# Fitting an antibody Fv to a DUF3795 domain-containing protein

A surface that mixes acids, bases, amides and an aromatic ring poses a difficult chemical problem. A binder has to pay for the water it strips from polar groups while also fitting closely against nonpolar ones. The target here, a DUF3795 domain-containing protein, offers such a surface, mostly on helices.

Target sequence: MSQNQIIAVCGLICSECDIFRASENPQIAQDIAKWFKTEQGKDINIENIRCDGCRGNRNQHWSPNCWILKCCVDNRNLDYCYQCEQFPCDNLAEWADGCRSYQDALERLKKMLK

Starting Fv: VH: EVQLQESGPSLVKPSQTLSLTCSVTGDSITKKRGSWIRKFPGNKLEYMGYINRSGSTSYHPSLKSRISITRDTSKNQYYLQLNSVTTEDTATYYCASGRPRVWGAGTTVTVSS VL: DIVLTQSPATLSVTPGDSVSLSCRASQSVYSLVHWYQQKSHESPRLLIKYTDILHSGIPSRFSGSGSGTDFTLSINSVETEDFGMYFCQQSETKLSTFGGGTKLEIK

Co-folded model of the target and the binder:
């Protein structure tokens, strides 16, 4: 089960992310575009509803300016935050406090370190 | 919605211990670090130290011998104790949640004989 | 300690002007810089986190940029409510450090 998962730098599971899956499934991209239009009144270019993951093409990333991505990959040249000498750093811990799924992501990184 | 409020004496004599309380409403203090920061005359800010979610502490090296930060999770409060104060400890003292993210209003403490 | 140097110390402007406030770190803090506003007799208020991320509820006229050692807070078309003190903070080290502040005042 976990061998088919693609894990982001922050511990979120990309293979369960609708934006990531939309890169390979046009119907998912259309559903997301419709959601933005109906729920937020925003017209999103459907070709931009994609994500190649944190270690892929940055121009094909949904959140290319994510501070965790910039810190982990661009600034420290790491694959995951658990590889940082400061892990689990206080900046990441504060981000994780934002919601349950972010907390789960942090715990996933801790397990991966072991 | 998190609010922090400092309380304690506004005047402390040199060589005494400064004790401040930070009362937190709107969320549990077990979810984030609690920090103490002070602002000296002249607007210089110093991060005095913090207590983590786990209860472990970290202090500024210049204060390490005389500072103590504690908390009471049942009262949802943080505490600062600064021993052996001098006039150089005159400042406005803030507690803060996070790194910091939300600050209290601050309480001014004057150290004078 | 990582020293953050803010300049200018005081910036006098007219409402409607656009301004930039500088924060320089004595060594790289990567993108781990945050900006606060403090008005007289008020608590500091978080404006920008992690260099360029606007905190919730902060007007879009505020923006941030920079990396490494040089960081900038920009205010597009200053409003009368924007006057006050502005501080930068780095969170690369466990004990954060703060800049000395820039006072934004009416000309």
């Amino acid at each position: 089960m976990s061998q088919n998962q693609i894990i982001a730098v922050c511990g979120l599971i990309c293979s369960e992310c609708d934006i990531f899956r939309a890169s390979e499934n046009p119907q998912i991209a259309q559903d997301i575009a419709k959601w933005f239009k109906t729920e937020q009144g925003k017209d999103i270019n459907i070709e931009n509803i994609r994500c190649d993951g944190c270690r892929g093409n940055r121009n094909q990333h949904w959140s290319p300016n994510c501070w965790i991505l910039k810190c982990c990959v661009d600034n420290r040249n790491l694959d995951y935050c658990y590889q940082c000498e400061q892990f689990p750093c206080d900046n990441l811990a504060e981000w994780a406090d934002g919601c349950r799924s972010y907390q789960d992501a942090l715990e996933r990184l801790k397990k991966m370190l072991k | 919605e998190v609010q922090l409020q400092e309380s304690g004496p506004s005047l402390v004599k040199p060589s005494q211990t400064l004790s401040l309380t930070c009362s937190v409403t709107g969320d549990s203090i077990t979810k984030k670090r609690g920090s103490w920061i002070r602002k000296f005359p002249g607007n210089k800010l110093e991060y005095m130290g913090y207590i983590n979610r786990s209860g472990s502490t970290s202090y500024h090296p210049s204060l390490k011998s005389r500072i103590s930060i504690t908390r009471d999770t049942s009262k949802n409060q943080y505490y600062l104790q600064l021993n052996s104060v001098t006039t150089e400890d005159t400042a406005t003292y803030y507690c803060a949640s996070g790194r910091p993210r939300v600050w209290g209003a601050g309480t001014t403490v004057t150290v004078s004989s | 300690d990582i020293v953050l140097t803010q300049s200018p110390a005081t910036l006098s402007v007219t409402p409607g002007d656009s301004v930039s406030l500088s924060c320089r770190a004595s060594q790289s803090v990567y993108s781990l810089v945050h900006w606060y506003q403090q008005k007289s007799h008020e608590s500091p208020r978080l404006l920008i986190k992690y260099t360029d991320i606007l905190h919730s509820g902060i007007p879009s006229r505020f923006s941030g940029s920079g990396s490494g050692t040089d960081f900038t807070l920009s205010i597009n078309s200053v409003e009368t409510e924007d006057f006050g003190m502005y501080f930068c903070q780095q969170s690369e080290t466990k004990l954060s450090t703060f800049g000395g502040g820039t006072k934004l005042e009416i000309k």

All structures and binding effects below come from computation rather than experiment. Binder residues are marked HC (heavy chain) or LC (light chain), and unmarked residues belong to the target. Numbering is sequential along each chain and follows no antibody scheme.

At the start, HC arginines face the target's Asp90, Glu94 and Asp97, while the LC meets Trp67, Lys70, Asn75, Arg76, Gln86 and Asn91. Each variant makes a swap in the incumbent, the best design so far, and is compared with it.

## LC S91Q

Predicted affinity decreases sharply with LC S91Q. In CDR-L3, LC Ser91 hydrogen-bonds to the target's Asn91 through both backbone and side chain. With glutamine, no reliable binding arrangement emerges, perhaps because the longer side chain cannot fit.

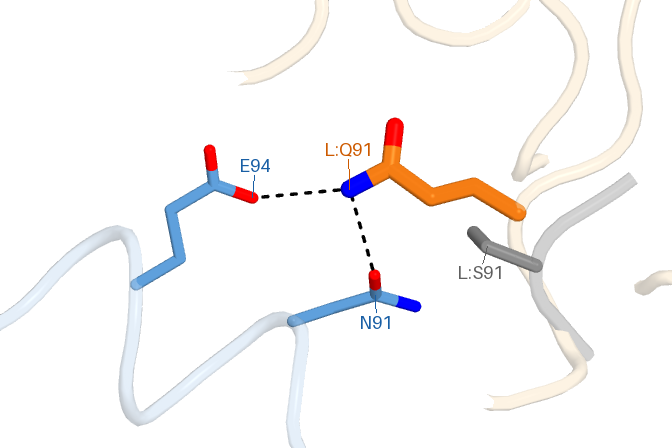
LC S91Q near the target's Asn91 and Glu94, with the old side chain gray, the new one orange and target residues blue. In every panel, a dashed line is a polar contact in that particular model; some don't hold up in repeat predictions, and the text doesn't count them.

## LC S31P

The LC S31P variant is a better predicted binder and becomes the incumbent. The CDR-L1 serine only grazes Asn75, whereas proline rests against Trp67, Lys70 and Cys71. LC Tyr30 trades contact with Arg76 for Lys70 and gains a backbone hydrogen bond to Asn75, which LC Ser28 now also bonds to. Proline plausibly supplies nonpolar surface while steadying the loop.

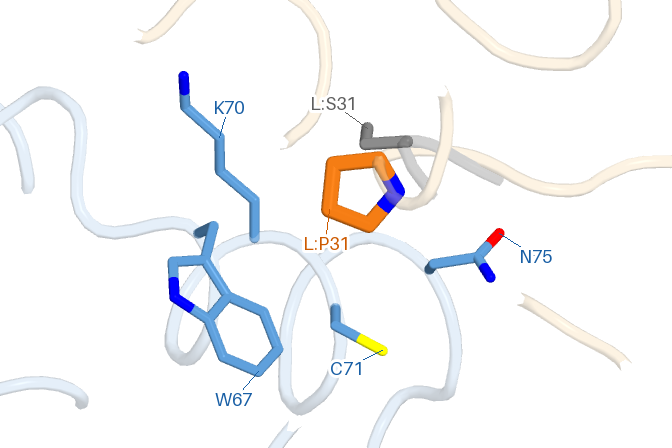
LC S31P beside the target's Trp67, Lys70, Cys71 and Asn75.

## LC S91T

LC S91T leaves predicted affinity essentially unchanged, so serine stays. Threonine preserves the backbone and side-chain hydrogen bonds to Asn91. It holds a hydroxyl at the same reach as serine, and its extra methyl appears to be tolerated.

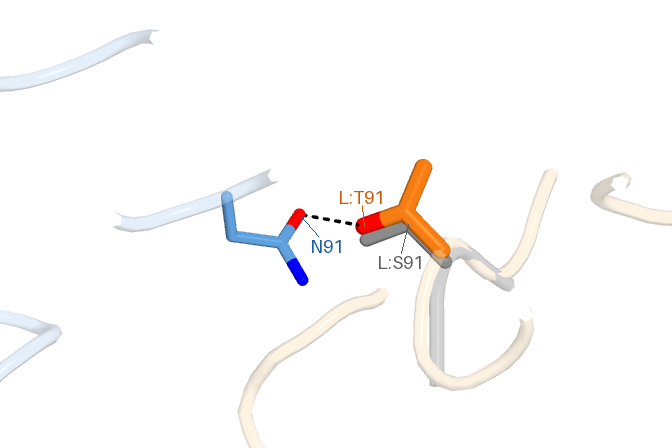
LC S91T with the target's Asn91.

## LC Y50N

The LC Y50N swap is predicted to diminish binding greatly. In the incumbent, this CDR-L2 tyrosine lies against Trp67 and Asn91 and hydrogen-bonds to Glu94. Asparagine can form hydrogen bonds but lacks the ring and the reach, and the complex cannot be modelled with confidence.

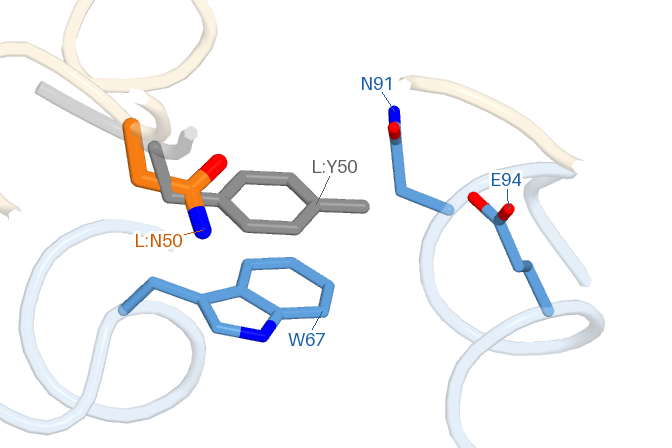
LC Y50N near the target's Trp67, Asn91 and Glu94.

## HC K31V

Predicted binding holds level with HC K31V, and the swap is set aside. Lysine and valine alike only brush Asp97 from CDR-H1, although HC Arg53 gains contact with that residue. The lysine's charge seems too peripheral to matter.

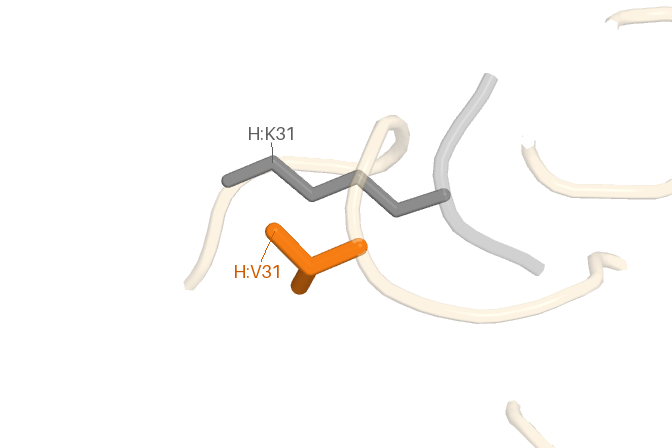
HC K31V, with no target residue close enough to be drawn.

## LC S91D

LC S91D yields a poorer predicted binder. Aspartate gives up serine's hydrogen bonds and keeps only marginal contact with Asn91. A carboxylate cannot donate a hydrogen bond as a hydroxyl does and is costly to pull from water, which may explain the loss.

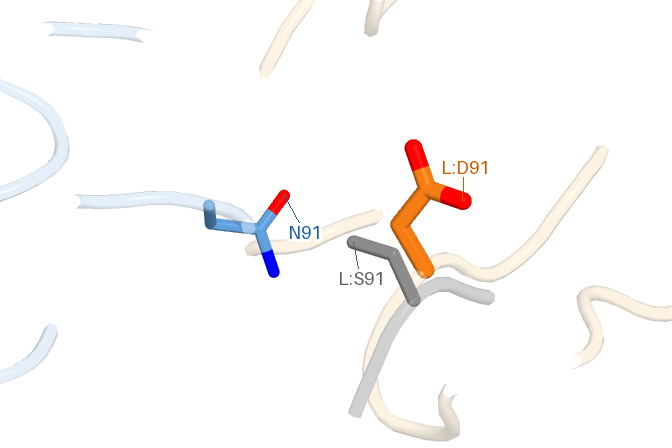
LC S91D beside the target's Asn91.

## HC Y50V

HC Y50V makes no appreciable difference to predicted affinity and is not kept. The CDR-H2 tyrosine skims Asp90, and valine has no lasting contact with the target. HC Arg53 again gains contact with Asp97. In this incumbent, the ring appears to contribute little.

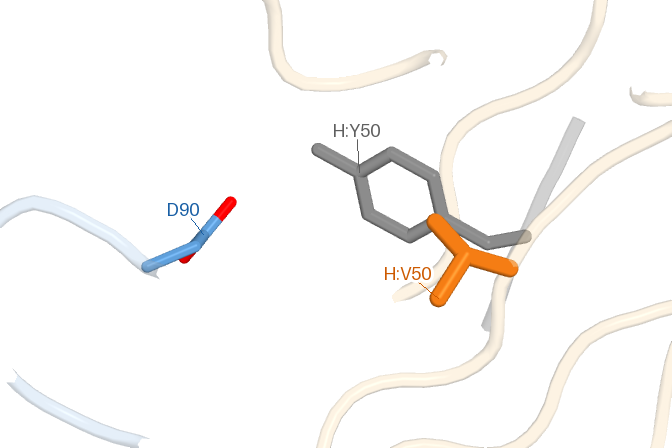
HC Y50V near the target's Asp90.

## LC Y50I

With LC Y50I, predicted affinity decreases steeply. Tyrosine's contacts with Trp67, Asn91 and Glu94 give way to a complex with no dependable placement. Isoleucine is nonpolar but neither flat nor able to hydrogen-bond through its side chain, so hydrophobicity alone seems insufficient.

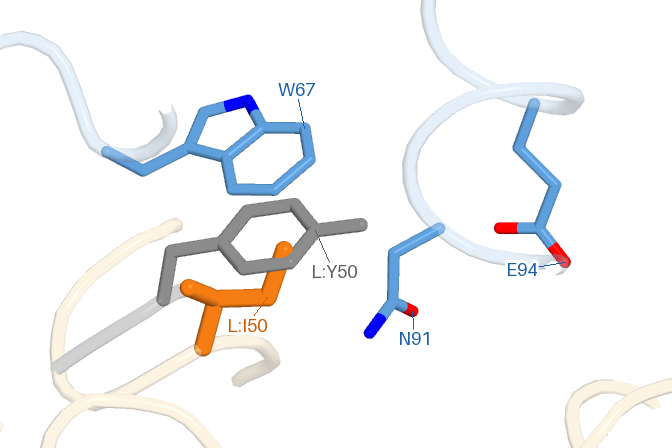
LC Y50I near the target's Trp67, Asn91 and Glu94.

## LC Y30E

LC Y30E is predicted to diminish binding. Glutamate retains the backbone hydrogen bond to Asn75 but loses tyrosine's contact with Lys70, and the bond from LC Ser28 to Asn75 disappears too. No salt bridge forms in return, suggesting that Lys70 is better served from this position by a ring than by an opposite charge.

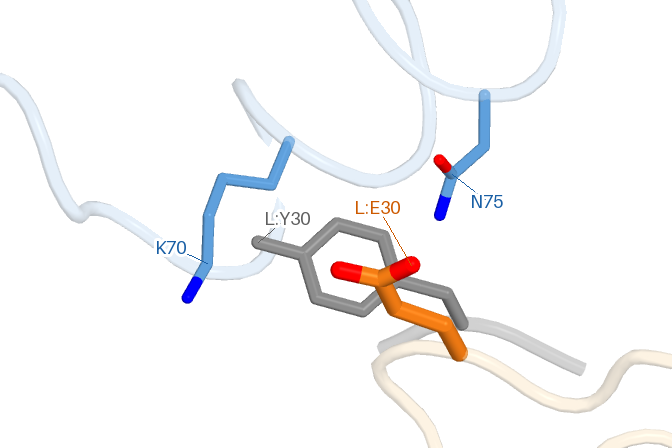
LC Y30E with the target's Lys70 and Asn75.

## LC Y50S

The LC Y50S variant is a far poorer predicted binder. The modelling finds no convincing way for it to sit on the target. Serine keeps a hydroxyl, but probably holds it too close to the backbone to reach Glu94, and offers no ring to Trp67 or Asn91.

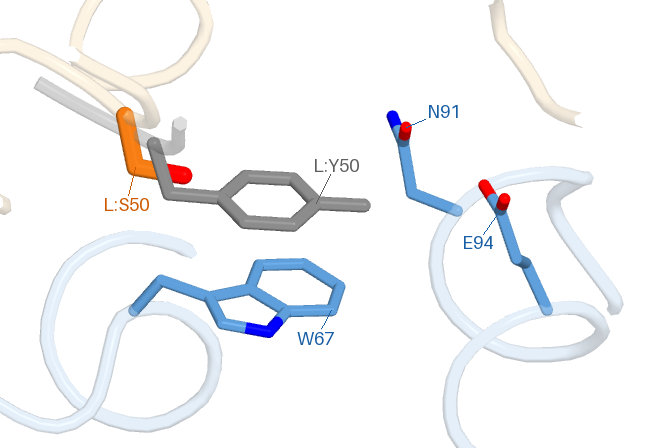
LC Y50S near the target's Trp67, Asn91 and Glu94.

## LC Y50Q

Predicted affinity decreases heavily with LC Y50Q as well, and the binding arrangement is again uncertain. Glutamine reaches farther than asparagine or serine, yet cannot stand in for tyrosine against Trp67, Asn91 and Glu94. Every replacement tried here lacks the aromatic ring, the likely common cause.

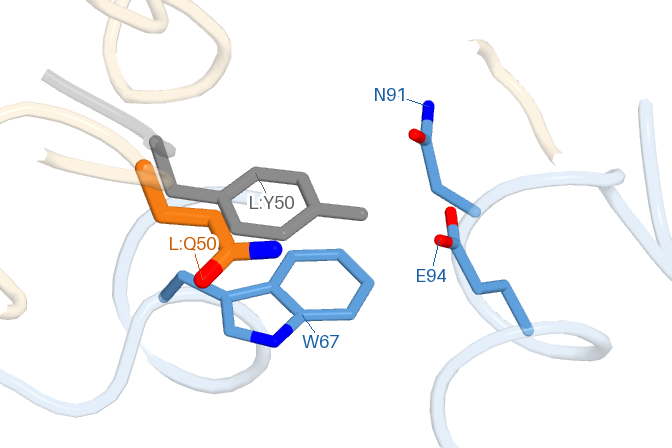
LC Y50Q near the target's Trp67, Asn91 and Glu94.

## LC K94N

LC K94N is about neutral for predicted binding, so lysine remains. Where this CDR-L3 lysine makes only glancing contact with Asp90, asparagine nestles against it and forms a hydrogen bond. HC Arg53 gains contact with Asp97, while LC Tyr50 loses contact with Asn91. These changes may offset one another.

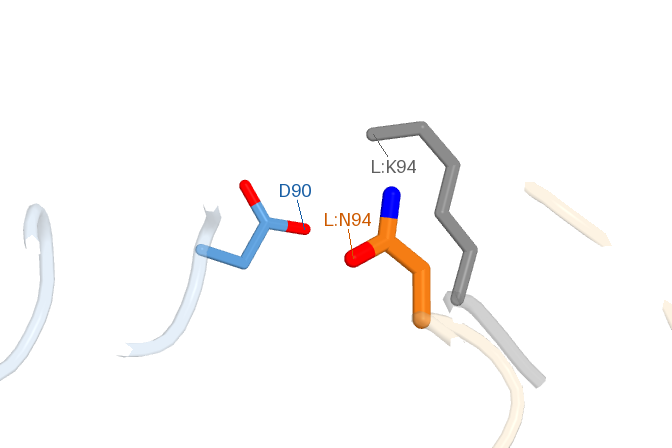
LC K94N beside the target's Asp90.

## HC R33F

HC R33F is predicted to boost binding and is carried forward. The CDR-H1 arginine forms a salt bridge with Asp90, whereas phenylalanine lies across Asp90, Ala93 and Glu94. HC Tyr50 now rests against Asp90 and hydrogen-bonds to it, and HC Arg99 exchanges its Asp90 salt bridge for a backbone hydrogen bond to Glu94.

The LC Ser28 bond to Asn75 and the LC Tyr50 contact with Asn91 are lost. Even so, covering this helix face seems worth more than the ion pairs given up.

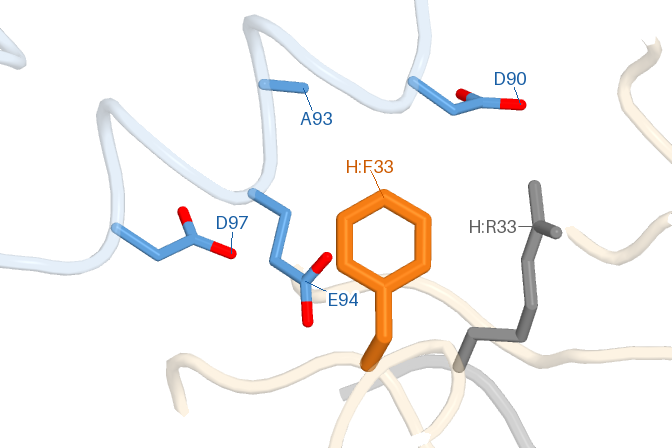
HC R33F against the target's Asp90, Ala93, Glu94 and Asp97.

## LC I53D

Predicted affinity increases with LC I53D, making this variant the incumbent. The CDR-L2 isoleucine leans on Trp67, but aspartate makes no persistent target contact. The contacts do not explain the gain.

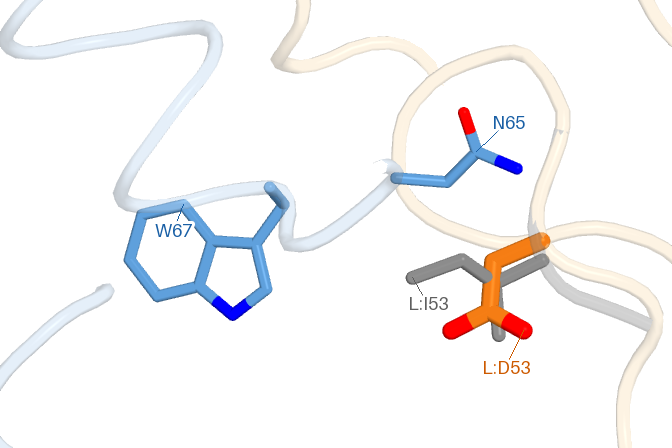
LC I53D near the target's Asn65 and Trp67.

## HC R101Y

HC R101Y gives a much poorer predicted binder. The CDR-H3 arginine forms a salt bridge with Glu94, while tyrosine finds no stable partner on the target. Asp90 also loses its contact with HC Tyr50 and a salt bridge that LC Lys94 makes in the incumbent.

Gains between HC Arg53 and Asp97, HC Arg99 and Asp90, and LC Ser28 and Asn75 do not compensate. The charge pairing with Glu94 therefore looks important.

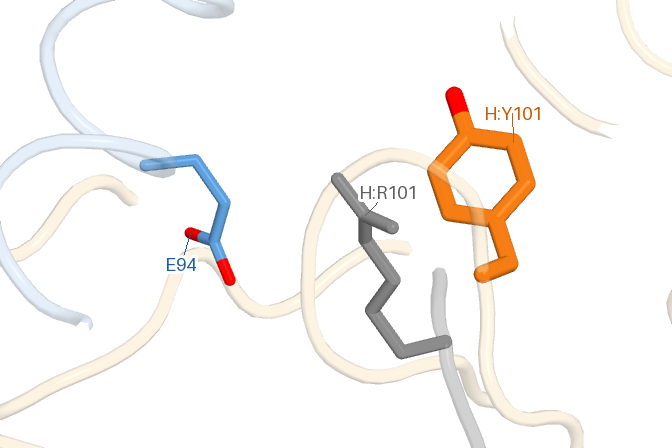
HC R101Y with the target's Glu94.

## HC F33Y

HC F33Y is an equally good predicted binder, within rough limits, and phenylalanine stays. Tyrosine covers the same Asp90, Ala93 and Glu94 patch and adds a hydrogen bond to Asp90. The shared ring probably does the work, with the new bond perhaps only repaying the hydroxyl's lost water.

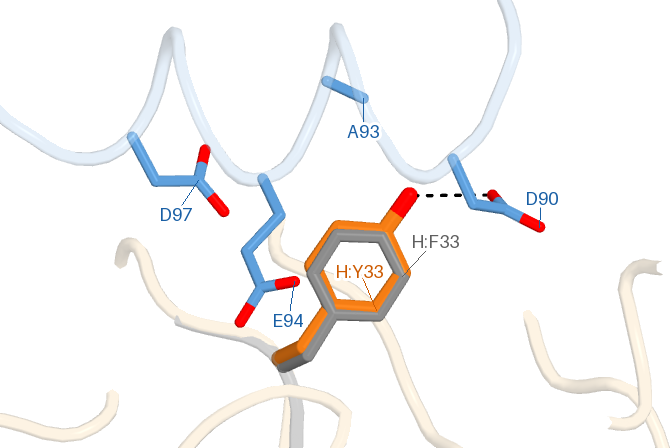
HC F33Y against the target's Asp90, Ala93, Glu94 and Asp97.

## The final design

The best design overall combines LC S31P, HC R33F and LC I53D. It is a far better predicted binder than the starting Fv, with moderate confidence in the modelled interface.

Final Fv: VH: EVQLQESGPSLVKPSQTLSLTCSVTGDSITKKFGSWIRKFPGNKLEYMGYINRSGSTSYHPSLKSRISITRDTSKNQYYLQLNSVTTEDTATYYCASGRPRVWGAGTTVTVSS VL: DIVLTQSPATLSVTPGDSVSLSCRASQSVYPLVHWYQQKSHESPRLLIKYTDDLHSGIPSRFSGSGSGTDFTLSINSVETEDFGMYFCQQSETKLSTFGGGTKLEIK

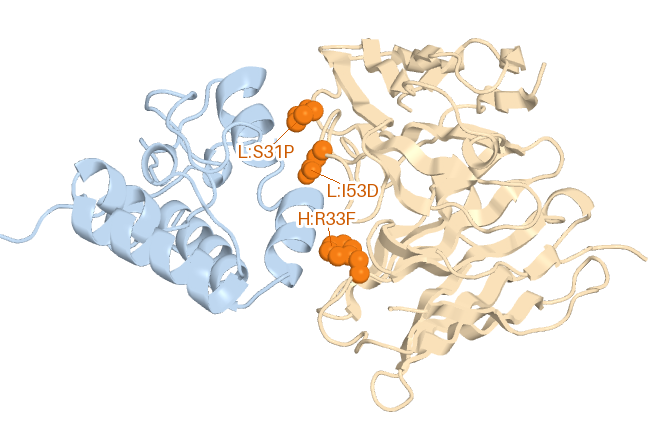
The whole final complex, with the target pale blue, the binder pale orange and side chains that differ from the start as orange spheres.

## What this target wants

Along the helix running from Asp90 to Asp97, the predictions favor an aromatic ring at HC 33, either phenylalanine or tyrosine, and arginine at HC 101 to pair with Glu94. Facing Asn91, they favor a small hydroxyl side chain at LC 91, serine or threonine.

Around Trp67 and Lys70, they favor tyrosine at LC 50 and LC 30 and proline at LC 31. Aspartate is preferred over isoleucine at LC 53, for reasons that remain unclear.

The final model also has salt bridges from HC Arg53 to Asp97, LC Asp52 to Lys70 and LC Glu92 to Arg76, and a hydrogen bond from HC Arg99 to Asn91, though no swap tests these positions. HC 31, HC 50 and LC 94 tolerate the swaps tried, but the latter two engage Asp90 more closely in the final design and may now be less forgiving.

The predictions argue against removing the ring at LC 50, placing glutamine or aspartate at LC 91, putting glutamate at LC 30, or trading HC Arg101 for tyrosine.